# Reading a nanobody interface on the protease Prp, one swap at a time

The target was the ribosomal processing cysteine protease Prp from the Terrabacteria group, possibly a single domain of it. This enzyme trims a ribosomal protein on its way to maturity.

Target sequence: MTKAVFRKKEGLYINFEVNGHASYADSGNDIVCAGISTAVIMSINLLDKLIPDLFEVIQDDAVGYICLKNIEYSKMSTYDISIVTKIIDNLIETLESIQANYQNHLKVKIEN

The binder was a nanobody, a single antibody domain that meets its target mainly through three loops, CDR1, CDR2 and CDR3. Its residues are numbered straight along the chain.

Starting binder sequence: QVQLQESGGGLVQPGGSLRLSCAASGTDIRYNGMGWYRQAPGKERELVASILDEEFPDYAESVEGRFTISRDNVKNTLYLQMNSLKPEDTAMYYCRDMANDSWGQGTQVTVSS

Backbone model:
């Protein structure tokens, strides 16, 4: 089972972590893991295009772990902050859509 | 800087129990994914249990139902309760702060009659 946790404080995302996205091996369930991994990687790549060098990614492919953290909001315009929020919101919505169809394979949680 | 200090390892007979602790400093484990790993002689290090959130612990199949990961966010301490221990659980056990890619020094667990 893949778990995704998004942490938010005062309307701003602090970090997110996804664990277990590479270890899923059941027949027909490689598509779910691939979909989750694609959504996460696309979102990180888009953030890197928008705010290069203003966040940190920690990745461990051996255990299927990825973390985005340390978003440097103080170096961003209000416009950039709004776009970052939309990108992360879109990732959450995409993962929640996958969760709705594959509840035994993905759990998504937002913590405040 | 992150520092992780494991304790609670030791020698135990098959079927016994141990509780490992990992005291963290320089990080707030409430906001970070945490894990217990183990490495047996001649084997690669493997994830045993991880926790992103208290509702979402993960376990290796080999320990499911026997081991419980938990944390105390007030004490900033990660735990591994190990029950029904088997000789194949013999390994050096490591605490990891996954978000900071930080490791403790390890604590030895030996299960032998």
């Amino acid at each position: 089972m893949t778990k995704a946790v998004f942490r938010k404080k005062e309307g701003l995302y602090i970090n997110f972590e996804v664990n277990g996205h590479a270890s899923y091996a059941d027949s027909g369930n490689d598509i779910v893991c691939a979909g989750i991994s694609t959504a996460v990687i696309m979102s990180i790549n888009l953030l890197d295009k928008l705010i290069p060098d203003l966040f940190e990614v920690i990745q461990d492919d051996a255990v299927g772990y990825i973390c985005l953290k340390n978003i440097e909001y103080s170096k961003m315009s209000t416009y950039d902050i709004s776009i970052v929020t939309k990108i992360i919101d879109n990732l959450i919505e995409t993962l929640e859509s996958i969760q709705a169809n594959y509840q035994n394979h993905l759990k998504v949680k937002i913590e405040n | 800087q992150v520092q992780l200090q494991e304790s609670g390892g030791g020698l135990v007979q098959p079927g016994g129990s141990l509780r490992l602790s990992c005291a963290a400093s320089g990080t707030d484990i409430r906001y970070n994914g945490m894990g217990w790993y183990r490495q047996a002689p001649g084997k690669e290090r493997e994830l045993v249990a991880s926790i992103l959130d208290e509702e979402f612990p993960d376990y290796a199949e080999s320990v499911e139902g026997r081991f419980t990961i938990s944390r105390d966010n007030v004490k900033n301490t990660l735990y591994l309760q190990m029950n029904s221990l088997k000789p194949e659980d013999t390994a050096m056990y490591y605490c990891r702060d996954m978000a900071n890619d930080s490791w403790g020094q390890g604590t030895q667990v030996t299960v032998s009659s």

A word before the first round: every structure and every binding outcome here came from computation, and nothing was measured at the bench.

The site was mostly a strand surface on the target, and it was rich in charge. Lysines K3, K69, K107 and K109 and arginine R7 supplied positive charge; E17, D60 and E111 supplied negative. Between them lay less polar ground, including V5, V63 and Y65.

The starting binder answered that pattern piece by piece. In CDR1, the backbones of Y31 and G33 hydrogen-bonded to the target. In CDR2, L52 and F56 brought greasy side chains, while D53, E55 and D58 faced the target's lysines. In CDR3, R96 paired with the target's D60, M98 lay against its Y65, and A99 and N100 made hydrogen bonds.

## Round 1: Y31F/D53Y/N100D

This round touched all three loops. The binder's Y31 packed on the target's R7, and its backbone hydrogen-bonded to R7 and N15. D53 formed a salt bridge with the target's K109 but sat uncomfortably near E111, another acid. N100 hydrogen-bonded to the target's K69.

For the Y31F/D53Y/N100D variant, the interface with the target was predicted to bind worse, so the starting design stayed the best design so far.

In the model, F31 kept the old tyrosine's contacts. Y53 lay against both K109 and E111 but gave up the salt bridge, while D100 gained one with K69. That is a mixed ledger, and it doesn't explain the result.

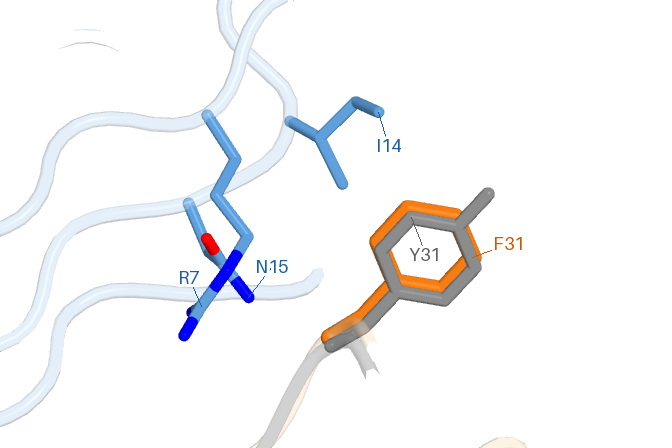
Close-up of Y31F, with the old side chain in gray, the new one in orange and the target's R7, I14 and N15 in blue. These views use one predicted model apiece and draw its polar contacts as dashes; the text counts only contacts that most of the models share.

## Round 2: N32D/M98Y/A99S

Back to the starting design, with one swap in CDR1 and two in CDR3. N32 made only slight contact with the target's R7 and E17. M98 covered the target's Y65, and the backbone of A99 hydrogen-bonded to Y65 and K69.

Scoring of N32D/M98Y/A99S against the target placed it, by prediction, below the best design so far. The starting design carried on.

Y98 still lay against Y65, now ring to ring. S99 kept its backbone bond to K69 and hydrogen-bonded to E17 and Y65. Elsewhere, L47 lost its packing on the target's V63, and S50 its hydrogen bond to N19. The contacts don't show which of the three swaps did the harm.

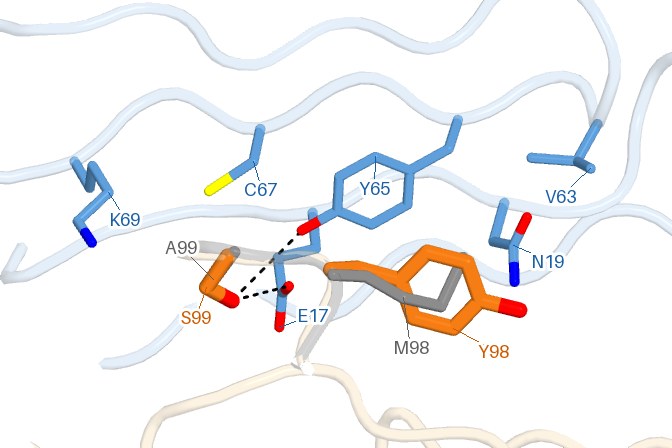
Close-up of A99S and M98Y, with the target's E17, N19, V63, Y65, C67 and K69.

## Round 3: D58E/M98I/A99S

Again from the starting design, D58 was the new position. It paired with the target's K3, charge to charge, and packed on it too. Glutamate keeps that charge on a longer side chain. M98 and A99 were in their original roles against Y65 and K69, with isoleucine and serine now standing in.

D58E/M98I/A99S in the binder was expected to lower affinity for the target, and by a large margin. The best design so far did not change.

The model gave no reliable placement for this variant, so there were no new contacts to read. The cause stays open, and none of the three swaps can be singled out.

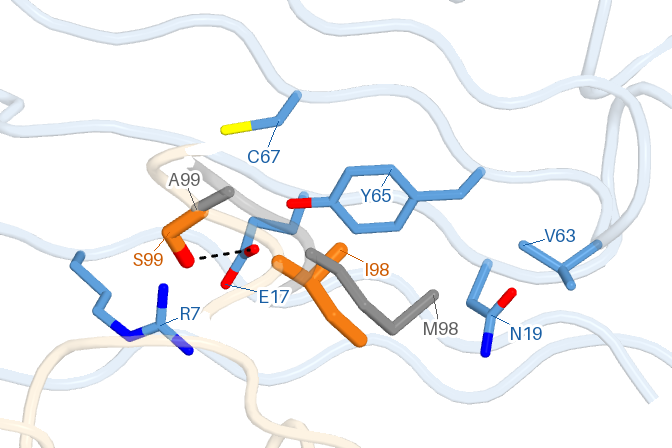
Close-up of A99S and M98I, with the target's R7, E17, N19, V63, Y65 and C67.

## Round 4: Y31Q/G33H/P57W

Still on the starting design, this round reached two backbone contacts besides Y31: G33 bonded to the target's E17, and P57 to its K3. The swaps exchanged Y31's ring for an amide and put large side chains at the other two places.

For the Y31Q/G33H/P57W variant, the interface was predicted to bind far worse. The starting design remained in front.

No dependable pose came back. One plausible reason is bulk: glycine has no side chain, and histidine may not have fitted so close to the target. The round doesn't separate that from the other two swaps.

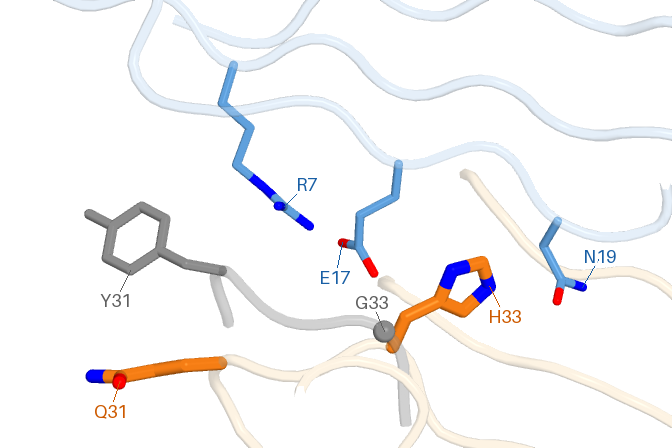
Close-up of Y31Q and G33H, with the target's R7, E17 and N19.

## Round 5: F56Q/D58W

Two neighbors in CDR2 changed on the starting design. F56 lay across the target's K3, K107 and K109, while D58 held its salt bridge with K3.

Scoring of F56Q/D58W against the target placed it below the best design so far, again as a prediction. The start was kept.

Q56 held on to K3, through packing and a backbone hydrogen bond, but let go of K107 and K109. W58 only grazed M1, K3 and H21. Losing the negative charge beside K3 probably hurt, though the change at 56 may have contributed.

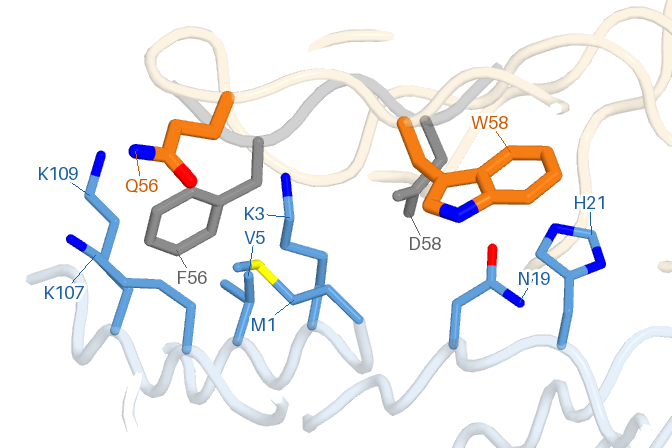
Close-up of F56Q and D58W, with the target's M1, K3, V5, N19, H21, K107 and K109.

## Round 6: R30K/Y31D/F56R

Once more from the starting design. R30 sat at the edge, with little contact beyond a brush against the target's R7. Y31 and F56 were in their familiar places, one over R7, the other over the lysines. The swaps kept the charge at 30, put an acid at 31 and a base at 56.

R30K/Y31D/F56R in the binder was expected to lower affinity for the target severely. Nothing was carried forward.

The modelled complex was too uncertain to list contacts. A likely contributor was F56R, which would bring positive charge to a patch already crowded with lysines.

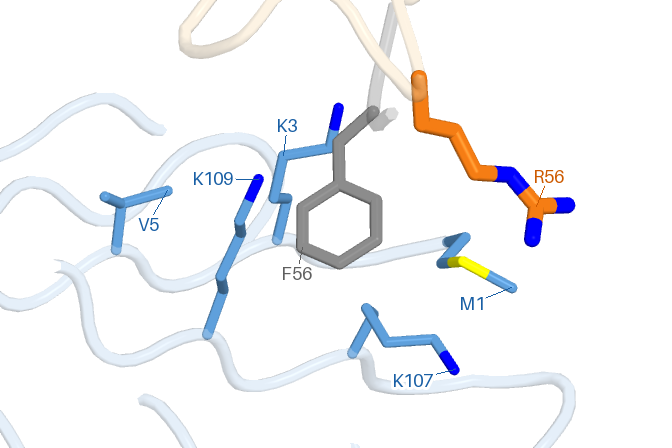
Close-up of F56R, with the target's M1, K3, V5, K107 and K109.

## Round 7: L52N/F56D

Here both greasy residues of CDR2 changed on the starting design. L52 packed on the target's K3, V5, E17 and N19, and its backbone bonded to R7. F56 covered the three lysines. Aspartate at 56 might look inviting there, opposite so much positive charge.

For the L52N/F56D variant, the interface was predicted to bind far worse, and the starting design held its place.

There was no trustworthy pose to inspect. The simplest inference is that two polar side chains could not replace the lost hydrophobic packing, whatever attraction the new acid offered.

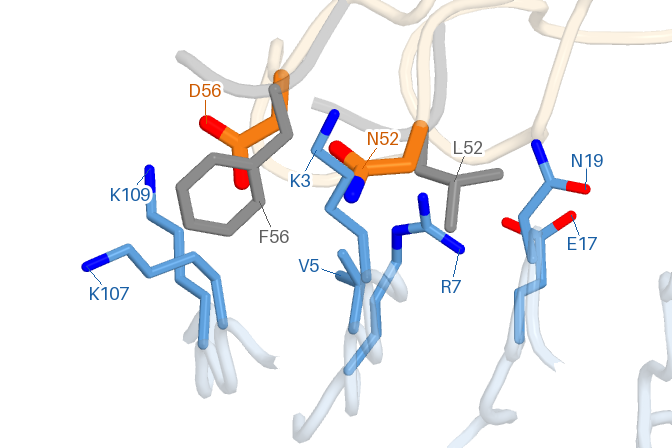
Close-up of L52N and F56D, laid onto the earlier design's pose, with the target's K3, V5, R7, E17, N19, K107 and K109.

## Round 8: L52I/F56G

The same two positions, the same starting design, but different replacements. Isoleucine is about as greasy as leucine; glycine removes the side chain at 56 altogether.

Scoring of L52I/F56G against the target placed it below the best design so far in the prediction, so the start survived again.

I52 reproduced every listed contact of L52. G56 kept only a backbone hydrogen bond to K3. Nearby, E55 lost its salt bridge with K109, and D58 its packing on K3. The missing side chain at 56 is the likelier culprit, since the contacts at 52 were unchanged.

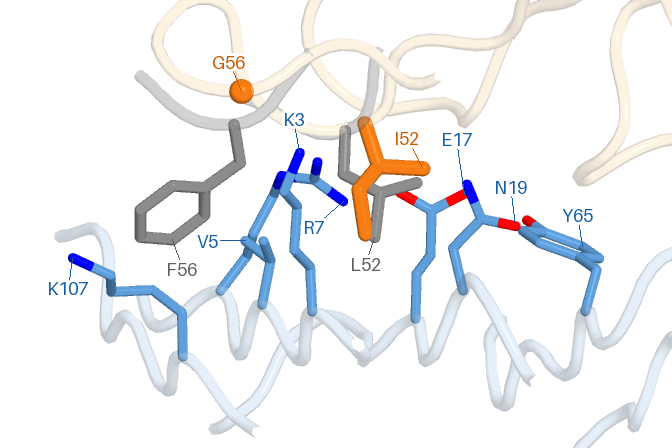
Close-up of L52I and F56G, with the target's K3, V5, R7, E17, N19, Y65 and K107.

## Round 9: D53S/F56L

Two CDR2 swaps on the starting design. D53 had its salt bridge with the target's K109 and its awkward closeness to E111. F56 lay over K3, K107 and K109. Serine is small, polar and uncharged; leucine is smaller than phenylalanine but still greasy.

D53S/F56L in the binder was expected to raise affinity for the target. It became the best design so far, and both swaps were carried forward.

S53 hydrogen-bonded to E111. L56 packed on K3 and K107, and E55 now packed on K109 as well as pairing with it. Relief from the acid-against-acid clash at E111 may have helped, but the two swaps were not tested apart.

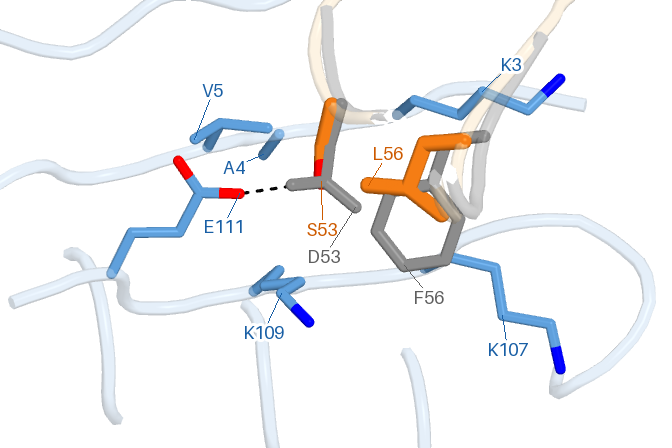
Close-up of F56L and D53S, with the target's K3, A4, V5, K107, K109 and E111.

## Round 10: S53H/E55P

Now working from the D53S/F56L design, this round changed the new S53, with its hydrogen bond to the target's E111, and E55, with its salt bridge to K109.

For the S53H/E55P variant, the interface was predicted to bind far worse. The D53S/F56L design stayed on top.

No convincing pose emerged. Proline has no charge to offer K109, which is a reasonable suspect, though histidine at 53 changed at the same time.

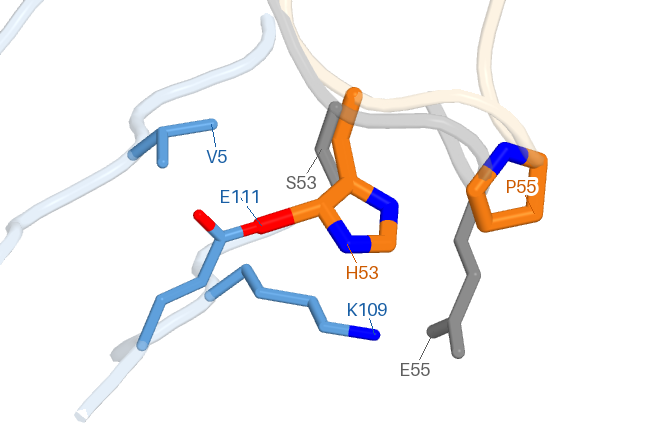
Close-up of S53H and E55P, with the target's V5, K109 and E111.

## Round 11: Y31F/E55L

Y31F returned, this time on the D53S/F56L design, where Y31 touched the target's I14 as well as R7. Its partner was E55L, at the position facing K109.

Scoring of Y31F/E55L against the target placed it far below the best design so far, as predicted. That design was unchanged.

This time the contacts could be read. F31 kept its backbone bonds and its packing on R7, but lost I14. L55 still packed on K109, without the salt bridge. The loss of that charge pair is the plainest candidate.

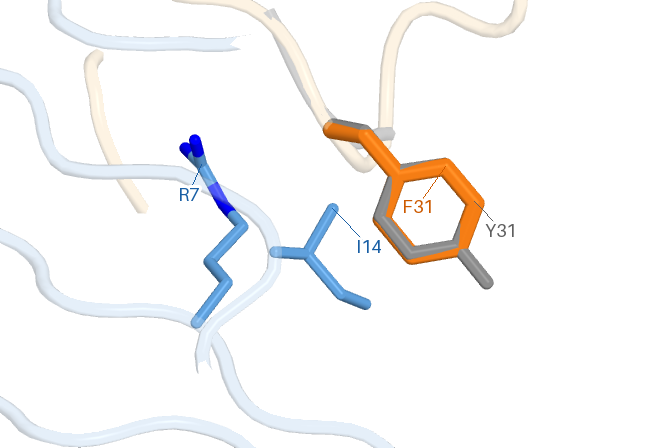
Close-up of Y31F, with the target's R7 and I14.

## Round 12: S53N/D58L/A99V

Three swaps on the same D53S/F56L design. S53 hydrogen-bonded to the target's E111, D58 paired with K3, and the backbone of A99 bonded to Y65 and K69.

S53N/D58L/A99V in the binder was expected to lower affinity for the target, so none of it was kept.

N53 kept the bond to E111 and packed on it. L58 turned to N19 and G20, and V99 packed on E17 and C67 while its backbone held only K69. Y31 no longer packed on R7, and N100 lost its bond to K69. The missing salt bridge with K3 probably mattered, among several losses.

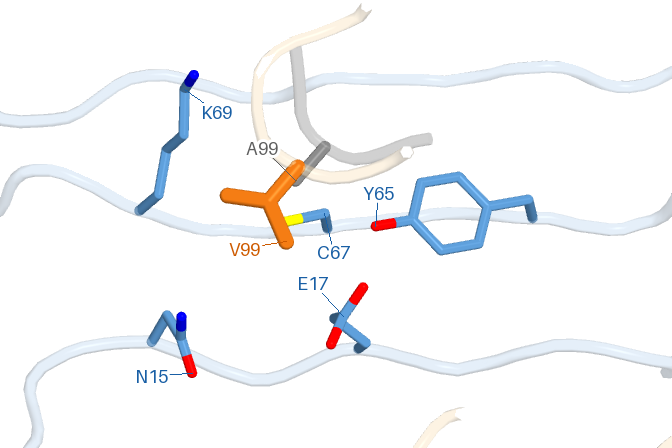
Close-up of A99V, with the target's N15, E17, Y65, C67 and K69.

## Round 13: G33P/R96Y

Still on the D53S/F56L design, G33 had its backbone bond to the target's E17, and R96 its salt bridge with D60. Proline is rigid; tyrosine is large, aromatic and uncharged.

For the G33P/R96Y variant, the interface was predicted to bind far worse, and the best design so far stood.

The model could not settle on a pose. Tyrosine cannot restore a charge pair with D60, which may be part of the story; the proline may be another.

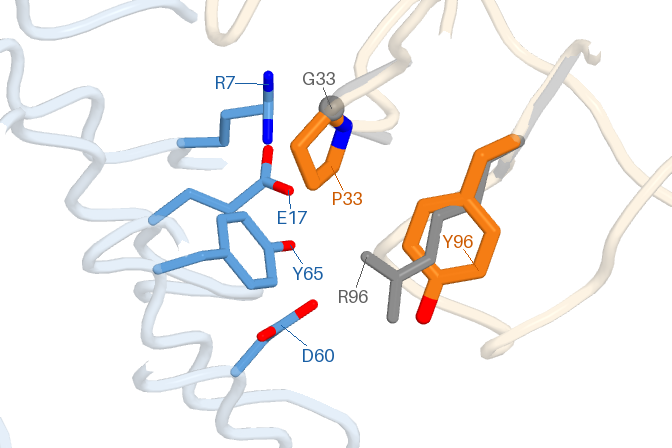
Close-up of G33P and R96Y, laid onto the earlier design's pose, with the target's R7, E17, D60 and Y65.

## Round 14: L52F/M98Y/A99S

The CDR3 pair M98Y/A99S came back, now on the D53S/F56L design and joined by L52F. L52 packed on the target's K3, V5, E17 and N19, with its backbone on R7. M98 and A99 were as before, against Y65 and K69.

Scoring of L52F/M98Y/A99S against the target placed it above the best design so far, by prediction. All three swaps were carried forward.

F52 kept the backbone bond to R7 and packed on E17, N19 and Y65. Y98 also lay on Y65, and S99 kept both backbone bonds. The contacts of L47 with V63 and S50 with N19 disappeared, yet the prediction still improved. More aromatic surface around Y65 is a fair guess at why, with credit shared among the three.

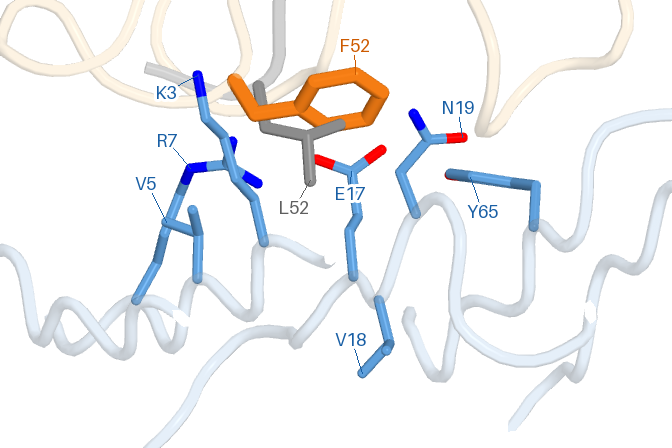
Close-up of L52F, with the target's K3, V5, R7, E17, V18, N19 and Y65.

## Round 15: F52S/S53K

On this newest design, F52 packed on the target's E17, N19 and Y65, and S53 hydrogen-bonded to E111. The swaps put a small polar side chain at 52 and a long positive one at 53.

F52S/S53K in the binder was expected to lower affinity for the target sharply. The L52F/M98Y/A99S design remained the best so far.

Once again the pose was not reliable. Serine is too small and polar to replace phenylalanine's packing, a likely cost, though lysine's share is unknown.

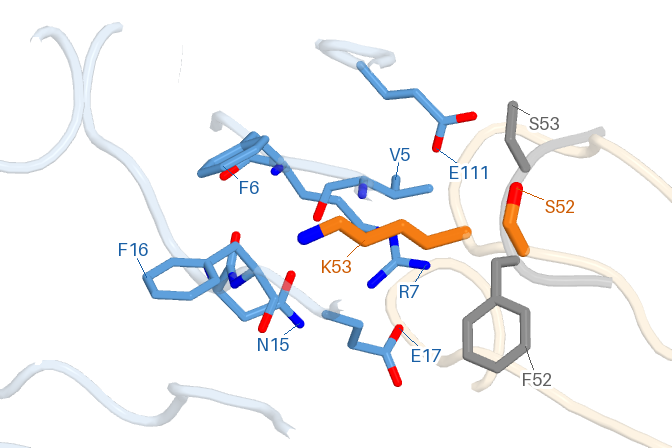
Close-up of F52S and S53K, laid onto the earlier design's pose, with the target's V5, F6, R7, N15, F16, E17 and E111.

## Round 16: Y98F/S99R

From the same design, Y98 lay on the target's Y65, and the backbone of S99 bonded to Y65 and K69. Phenylalanine keeps the ring and drops the hydroxyl; arginine brings length and positive charge.

For the Y98F/S99R variant, the interface was predicted to bind far worse, and it was not adopted.

No firm pose was available. Arginine's bulk and charge close to K69 may have been the larger problem, but the pair was not separated.

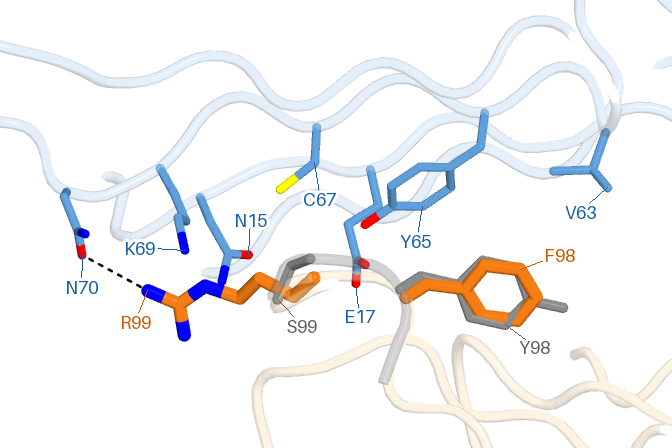
Close-up of S99R and Y98F, with the target's N15, E17, V63, Y65, C67, K69 and N70.

## Where the design ended

The overall best was the design from round 14, predicted to bind far better than the start. It carried L52F, D53S, F56L, M98Y and A99S.

Final binder sequence: QVQLQESGGGLVQPGGSLRLSCAASGTDIRYNGMGWYRQAPGKERELVASIFSEELPDYAESVEGRFTISRDNVKNTLYLQMNSLKPEDTAMYYCRDYSNDSWGQGTQVTVSS

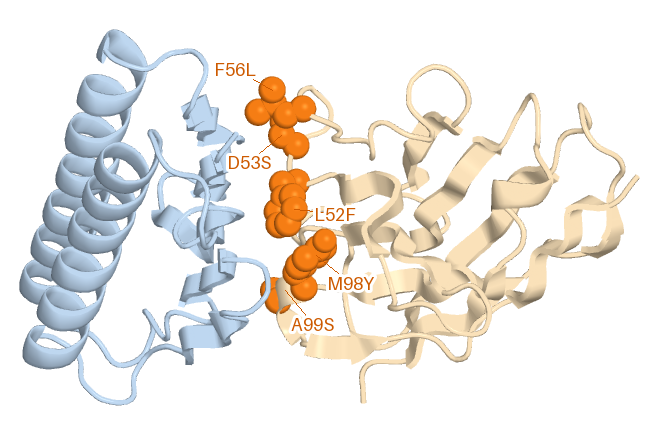
The whole final complex, with the target in pale blue, the binder in pale orange and the side chains that differ from the start as orange spheres.

## What this target wants from a binder

The predictions favored charge matched to charge. The binder wanted an acid at 55 for the target's K109, aspartate at 58 for K3, and arginine at 96 for D60. Every variant that gave up one of these charges ranked lower, though always with another swap alongside. Charge alone was not enough at 58: D58E kept it and still appeared in a poor variant.

Position 52 wanted a large greasy side chain. Leucine served, and phenylalanine belonged to the best design; asparagine and serine appeared only in variants that fell far behind. Position 56 wanted phenylalanine or leucine over the lysines. Glutamine, arginine, aspartate and glycine all came with losses.

At 53, small, neutral serine suited the neighborhood of E111, while tyrosine, histidine, asparagine and lysine all sat in weaker combinations. In CDR3, tyrosine at 98 and serine at 99 worked in the final setting, but the same pair had also been part of a losing variant, so their value may depend on context. Bulky V99 and R99 did not fare well.

Finally, the predictions favored leaving Y31, G33 and P57 alone. Their backbones bonded to the target, and no variant that changed them moved ahead. Y31F is the gentlest of those cases: it kept its backbone bonds both times, and its own effect was never isolated.